Mutations in an antibody Fv designed against a HicA family toxin

The target was the HicA family addiction module toxin from Caldithrix sp. RBG_13_44_9.

Target sequence: MSGRATIDLKVVRKKLRKLGFEEFKGAKHEKWKHPDGRIVMLSRGNQDVGPTLLKSICSQAIIDVHTFLKT

Starting Fv, numbered sequentially along each chain: VH: QVQLQESGGGLVQPRGSLKLSCAASGFDFSNSFMNWVRQAPGKGLEWVARINAKNQNYATYYADSVRDRFTISRDDSQSMLYLQMNNLKTEDTGIYYCVRLDPTGAFDYWGQGTTLTVSS VL: DIQLTQSPSSLAVSAGEKVTMNCKSSQNLSYNKYGINFLAWYRQKPGQSPKLLIYWASERYSGVPDRFTGSGSGTDFTLTISSVQAEDLAVYYCKQLGLRPTFGGGTKLEIK

Predicted starting complex, target first:
């Protein structure tokens, strides 16, 4: 269990798009907006998403981690 | 288990004011978007207001019919949602529901409602 | 604002019959190319608060019986009850899931 550390950021982006988020072009940071007003901020340039960052992304998306991973 | 309990409804004269409360329990309130939805007697449902979670800067949104008269607010330390209603009109009469926004964008939990009557 | 028009406004059927009701949106509710339709269905029994039945047009909420089926895409959506039961006496509402959500006017279902 301790050996499973990260998810590819490309996979995270795909899941966000499936949930209805779209990247907001031109922002200083990588920003994703949902039609219902939710905003997710991603760190610039990261390729891997660890457990702490994943929890932060899910908190911003207002979705539990289990549901996000199964999306 | 998720619970939402509204209170503070009553009979008010036109141009009066009233504050509704909603006590929340059984979920992470501070990370939830919360809403008020109303229903006039014998009529359909109308969304009234929304307040986002702390990580979304507590942003607020209002239906045009209540903008500048109603203020949605929250107290995360007490898990309370509020609706301050000023300059009330007879068309504001109805049942007011405290509602949680589900991660899917749907309203997954509704309180039992509290009734506002605006009448002379 | 996005307008939702429900039809019929009311209907009455016998227990065990199939019921179909419709919701039409003034705007496309599939906001991106990945196909999620941002529409939900609610049931409101007499004297009760609304309950979520269907989200994303076709996904059953936890605990909702499989006799309830949501379908449609874009601007045209359908809620089907395959075998109506007495407890299904209610008003049914569709709702779009945007920042400023709006509800349809409702379909009242009566059971003979």
């Amino acid at each position: 269990m301790s050996g499973r550390a990260t998810i590819d950021l490309k996979v995270v982006r795909k899941k966000l798009r499936k949930l209805g988020f779209e990247e907001f072009k031109g922002a200083k940071h990588e920003k994703w907006k949902h039609p219902d007003g939710r905003i997710v901020m991603l760190s610039r340039g990261n390729q891997d998403v660890g457990p702490t960052l994943l929890k932060s992304i899910c908190s911003q998306a207002i979705i539990d981690v289990h549901t996000f991973l199964k999306t | 288990q998720v619970q939402l309990q509204e209170s503070g409804g009553g009979l008010v004269q036109p141009r009066g004011s009233l504050k509704l409360s909603c006590a929340a329990s059984g979920f992470d309130f501070s990370n939830s978007f919360m809403n008020w939805v109303r229903q006039a007697p014998g009529k359909g449902l109308e969304w009234v207001a929304r307040i986002n979670a702390k990580n979304q800067n507590y942003a607020t949104y209002y239906a045009d019919s209540v903008r500048d008269r109603f203020t949605i607010s929250r107290d995360d330390s007490q898990s309370m949602l509020y609706l301050q209603m000023n300059n009330l009109k007879t068309e504001d009469t109805g049942i007011y529901y405290c509602v949680r926004l589900d991660p899917t964008g749907a309203f997954d939990y509704w309180g039992q409602g509290t009734t506002l009557t605006v009448s002379s | 604002d996005i307008q939702l028009t429900q039809s019929p406004s009311s209907l009455a059927v016998s227990a065990g019959e199939k019921v179909t009701m419709n919701c039409k949106s003034s705007q496309n509710l599939s906001y991106n190319k990945y196909g999620i339709n941002f529409l939900a269905w609610y049931r409101q029994k007499p004297g009760q608060s609304p309950k979520l039945l269907i989200y994303w047009a076709s996904e059953r909420y936890s605990g909702v019986p499989d006799r309830f089926t949501g379908s449609g895409s874009g601007t045209d959506f359908t809620l089907t009850i395959s075998s109506v039961q007495a407890e299904d006496l209610a008003v049914y509402y569709c709702k779009q899931l945007g920042l400023r959500p709006t509800f349809g006017g409702g379909t009242k279902l009566e059971i003979k």

All structures and changes in binding described here were predicted, and none was measured.

The first mutant carried VH P103L in CDR-H3, where the proline had no definable contacts because the starting Fv could not be placed reliably on the target. Predicted binding held steady. The mutant's placement was equally uncertain, and the starting Fv remained the working design.

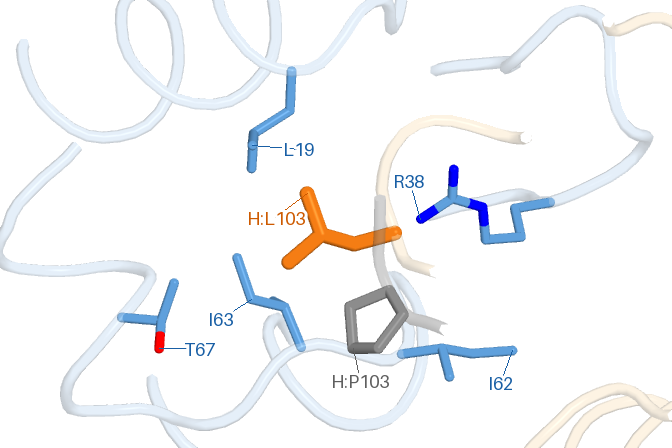
VH P103L near target L19, R38, I62, I63 and T67, with the old side chain gray, the new one orange and target residues blue. Here and below, any dashes link polar atoms that lie close in one sampled model; the text counts only contacts that most of the models share.

VL I36W replaced a CDR-L1 isoleucine whose partners were likewise unknown. It left modelled binding much as it was. The larger aromatic side chain did not settle the Fv on the target and was not kept.

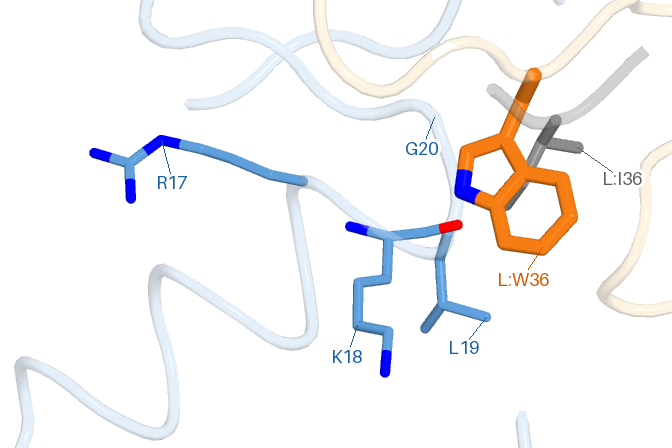
VL I36W near target R17, K18, L19 and G20.

VL L99S exchanged a CDR-L3 leucine, also without assigned contacts, for a small polar residue. The predicted advantage went to the working design. Lost hydrophobic surface may have mattered, although no dependable structure supported that inference.

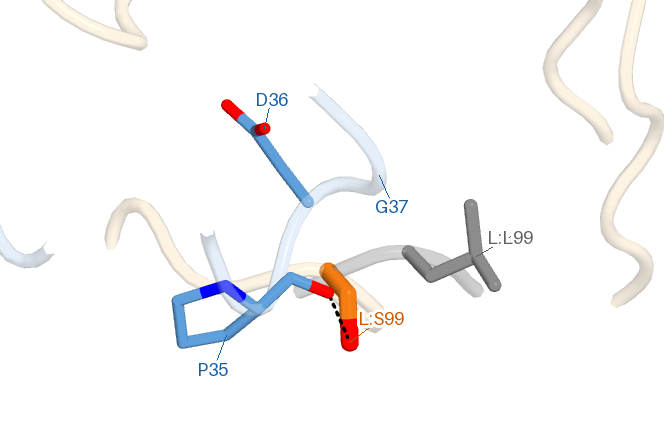
VL L99S near target P35, D36 and G37.

VL Y34F removed the hydroxyl from a CDR-L1 tyrosine of uncertain surroundings. Compared with the working design, it produced looser computed binding. The hydroxyl may have been useful, but no partner could be identified.

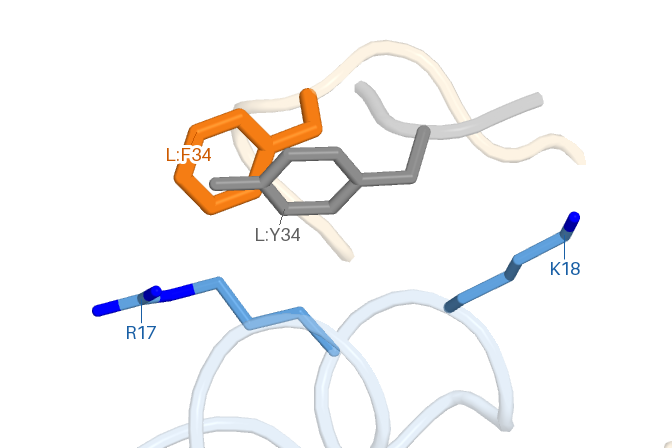
VL Y34F near target R17 and K18.

VL L97I moved the side-chain branch closer to the backbone at another CDR-L3 position without known contacts. The Fv was predicted to bind far better, and this mutant became the working design. It now had a credible placement, with I97 grazing target H34, P35 and D36. Such faint contacts did not explain so large a gain, which may have come through the conformation of the loop.

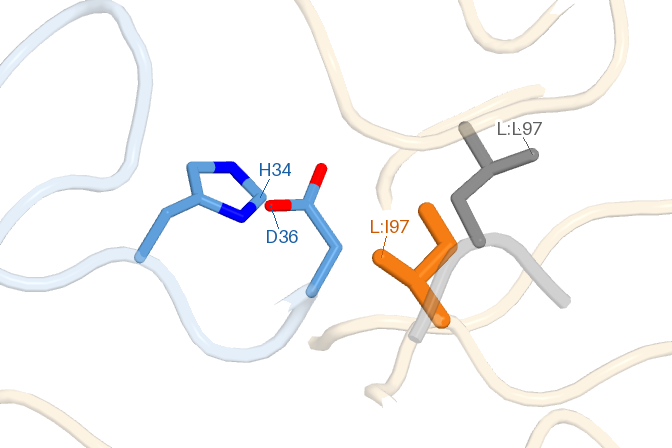
VL L97I near target H34 and D36.

VH G105S added a side chain to a CDR-H3 glycine that lightly touched target H34, D36 and R38. Predicted binding dropped. The serine hydrogen-bonded to those same residues and packed against D36, so the contacts alone did not account for the loss. The glycine was retained.

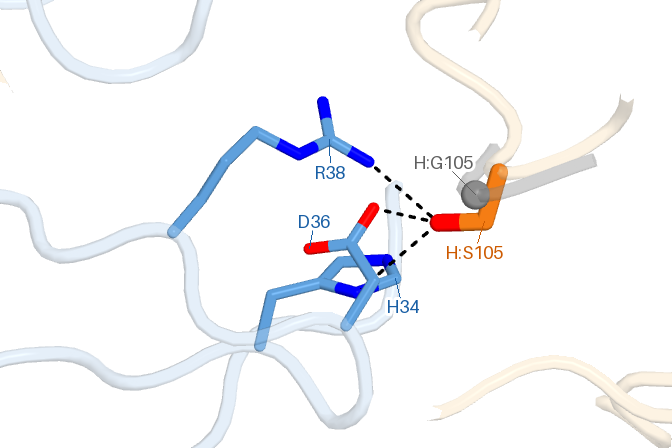
VH G105S near target H34, D36 and R38.

VH P103Y altered a proline that now lay against target I63 and made a backbone hydrogen bond to target R38. The mutation strengthened modelled binding and was carried forward. Tyrosine preserved both interactions and reached target L19 and T67, while VH N31 came to rest on target S59. The ring probably covered a largely hydrophobic patch that proline was too compact to span. Leucine had not helped here, though it was tried before the Fv had a settled placement.

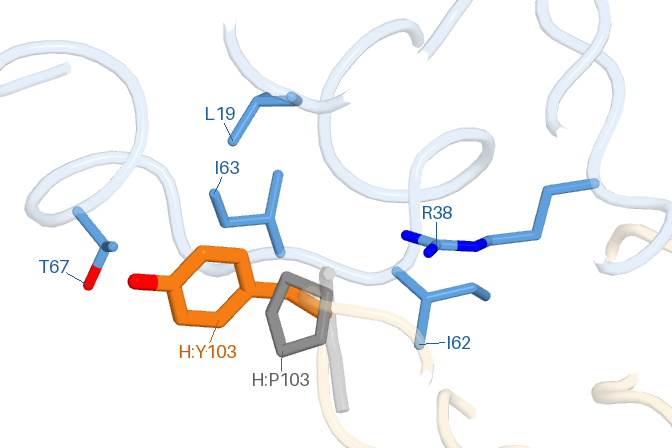
VH P103Y near target L19, R38, I62, I63 and T67.

VL G98L put a bulky residue at a CDR-L3 glycine that skimmed target P35 and D36. The prediction favored the working design. Leucine packed on P35 and VL Y31 met target E22, but VL I36 lost its packing on target K18, as did VL F38 on target G20. The added bulk may have shifted CDR-L1 at a net cost.

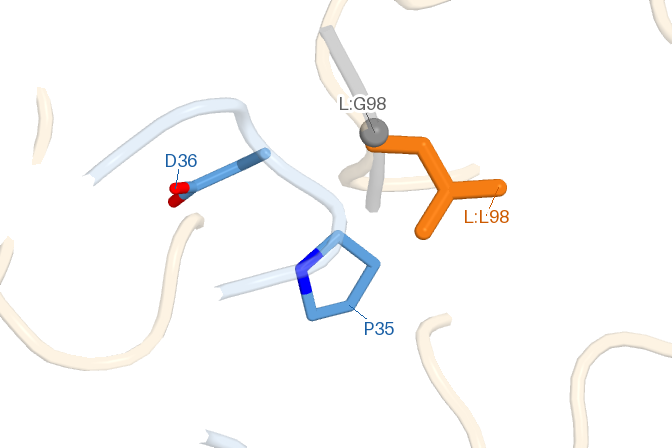
VL G98L near target P35 and D36.

VL I36L reshaped a side chain that packed against target K18. Relative to the working design, it gave equivalent computed binding. Leucine only brushed target R17 through G20, suggesting that the closer packing contributed little, and isoleucine stayed.

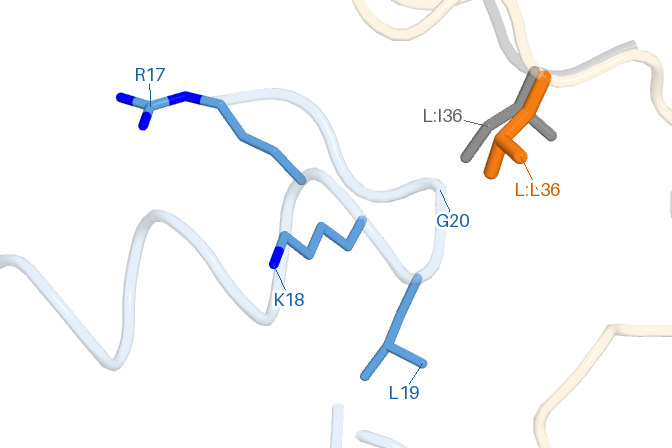
VL I36L near target R17, K18, L19 and G20.

The next mutant combined VH Q56R, VH G105S, VL N32G and VL G98L. VH Q56, in CDR-H2, had hydrogen-bonded to the backbone of target I39 and Q60, and VL N32, in CDR-L1, to that of target R17 and F21. VH G105 had lightly touched target D36 and R38, and VL G98 target P35 and D36. The Fv was predicted to bind better, and all four mutations entered the working design.

VH R56 now packed on target I39, VH S105 hydrogen-bonded to and lay against target D36, VL G32 grazed target E22, and VL L98 rested on target P35. Packing also appeared between VH F33 and target G37, VH L101 and target D36, and VL Y31 and target E22. VH N31 no longer packed on target S59, nor VL F38 on target G20, and VL L99 lost its backbone hydrogen bond with target P35. No single mutation could be credited. Since VH G105S and VL G98L had each been unfavorable alone, either their effects depended on context or the other mutations outweighed them.

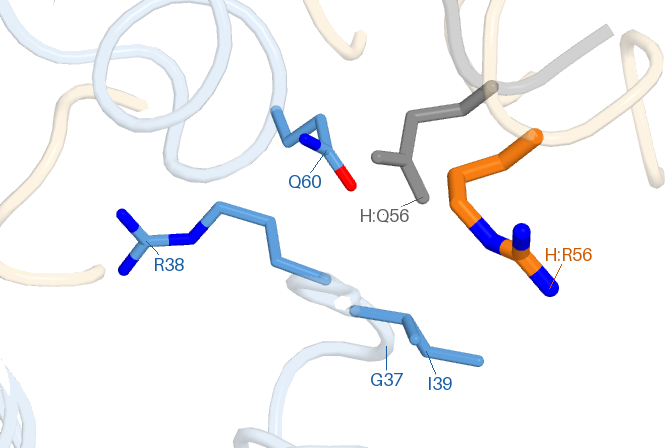
VH Q56R near target G37, R38, I39 and Q60.

VL I36L was tried again in this background, where the isoleucine still packed on target K18. Predicted binding held steady, and the mutation was set aside. Leucine made only glancing contact with target K18, L19 and G20, again suggesting tolerance of side-chain shape here.

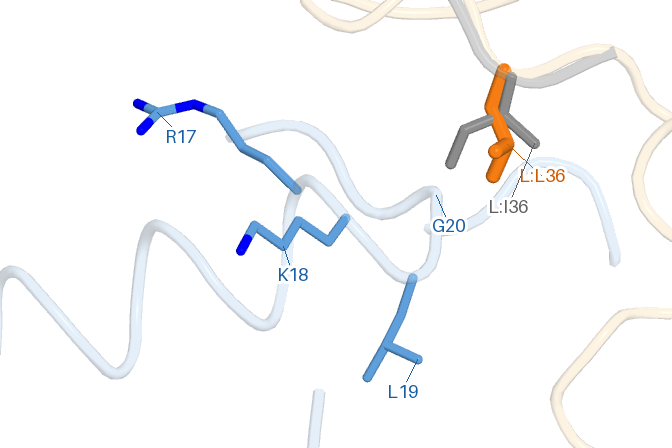
VL I36L near target R17, K18, L19 and G20.

VH N52D was paired with VL I97G. The CDR-H2 asparagine had no persistent target contact, and the isoleucine grazed target P35 and D36. Together the mutations strengthened modelled binding, and both were adopted. VH D52 still made no lasting contact, and VL G97 just reached target D36. Elsewhere, VH L101 and Y103 gained packing on target I62, and VH N55 on target Q60. VH N31 and N55 gave up hydrogen bonds to the backbone of target S59, and VH F33 its packing on target G37. The gain therefore seemed indirect, perhaps through closer seating on I62, and could not be assigned to either mutation.

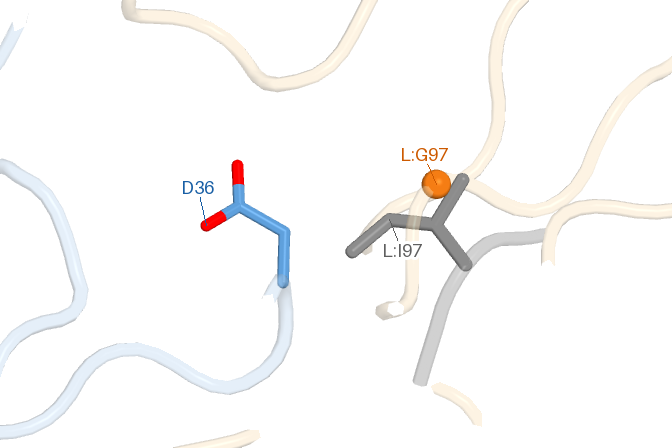
VL I97G near target D36.

VH S105A and VL F38I were then combined. The serine had packed on target D36 and hydrogen-bonded to it and to target R38, while the CDR-L1 phenylalanine had lain against target H34 and P35. The predicted result was a tie, so the working design stood. Alanine kept only the packing on D36, and isoleucine made only slight contact with H34 and P35. VL I36 lost its packing on target L19, but VL L98 settled against target P35, which may have offset the losses.

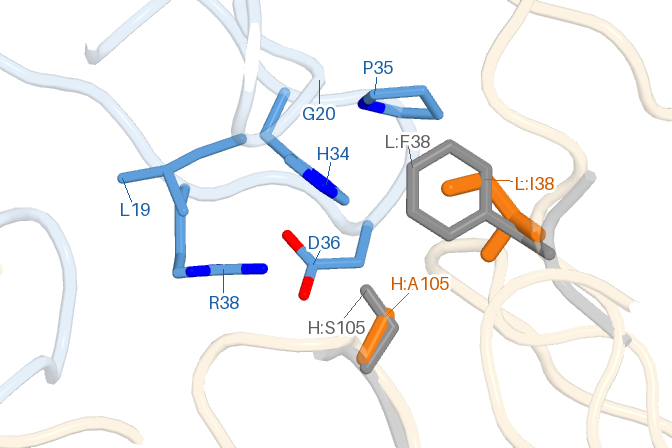
VH S105A and VL F38I near target L19, G20, H34, P35, D36 and R38.

VH S105A, removing the same hydrogen bonds, was also paired with VL K33R, at a CDR-L1 lysine that brushed target R17 and E22. Compared with the working design, the pair gave similar computed binding and was not kept. Alanine again packed on target D36, and VL L98 on target P35. The arginine made a backbone hydrogen bond to E22 and lay against R17, where repulsion between like charges may have cancelled any benefit. Both alanine mutants suggested that the serine hydroxyl was dispensable, although neither isolated it.

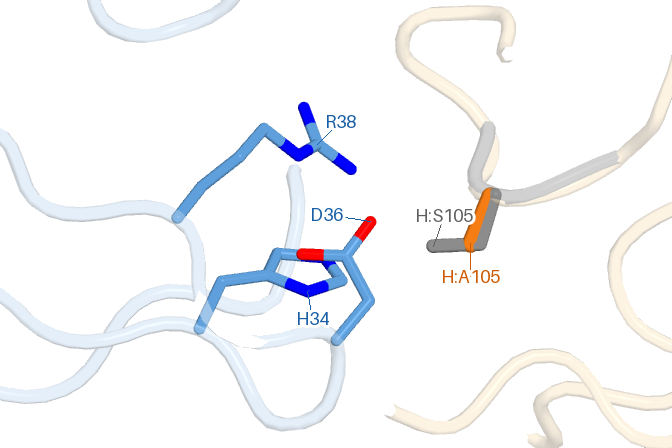
VH S105A near target H34, D36 and R38.

VH R50N shortened and neutralized a CDR-H2 arginine that hydrogen-bonded to the backbone of target D36. The Fv was predicted to bind far worse. Asparagine made no stable contact, and the Fv sat differently on the target. The arginine's reach, and perhaps its charge, probably helped fix the orientation of the complex.

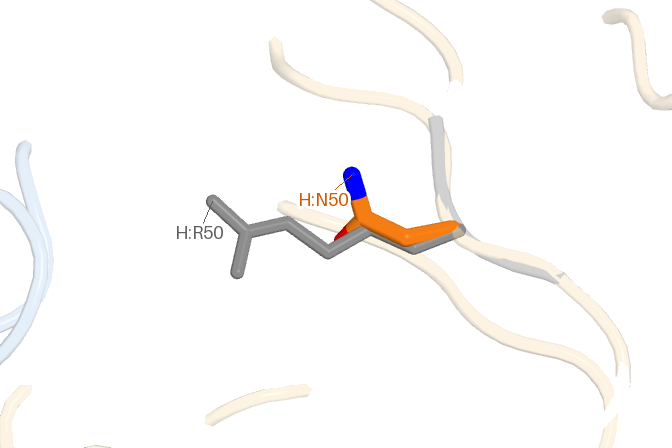
VH R50N, with the old Fv laid onto the new placement and no target residue close enough to be drawn.

The best design overall was thus the working design obtained with VH N52D and VL I97G. It differed from the start by VH N52D, Q56R, P103Y and G105S and by VL N32G, L97G and G98L. Its predicted binding was far better than that of the starting Fv, and its interface was modelled with confidence.

Final Fv: VH: QVQLQESGGGLVQPRGSLKLSCAASGFDFSNSFMNWVRQAPGKGLEWVARIDAKNRNYATYYADSVRDRFTISRDDSQSMLYLQMNNLKTEDTGIYYCVRLDYTSAFDYWGQGTTLTVSS VL: DIQLTQSPSSLAVSAGEKVTMNCKSSQNLSYGKYGINFLAWYRQKPGQSPKLLIYWASERYSGVPDRFTGSGSGTDFTLTISSVQAEDLAVYYCKQGLLRPTFGGGTKLEIK

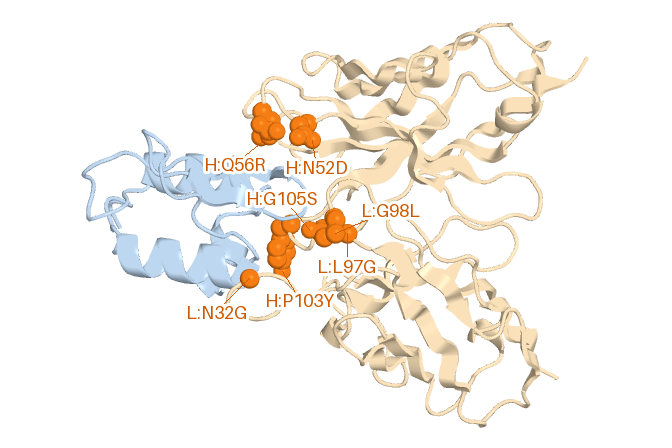
The final complex, with the target pale blue, the Fv pale orange and side chains that differ from the start shown as orange spheres.

The predictions favored a binder that gripped the target's H34 to R38 segment and covered the neighboring hydrophobic surface. The clearest preferences were for a long hydrogen-bond donor, arginine, at VH 50 to reach the backbone of target D36, and a large aromatic residue, tyrosine, at VH 103 to span target L19, I62, I63 and T67. VH F33 and L101 added nonpolar packing on target I62, and VH N55 and R56 lay against target Q60 and I39. Small residues suited VH 105, beside target D36, although hydrogen bonds there brought no assured gain.

In VL, Y31, F38 and L99 flanked target H34 to D36, Y34 packed on target R17 and K18, and I36 and W56 covered target L19. VL 36 accepted either isoleucine or leucine, and VL 97 seemed to matter more for loop shape than for contact. The predictions argued against shortening VH R50, against adding VH G105S or VL G98L alone and, with less structural support, against VL L99S and Y34F.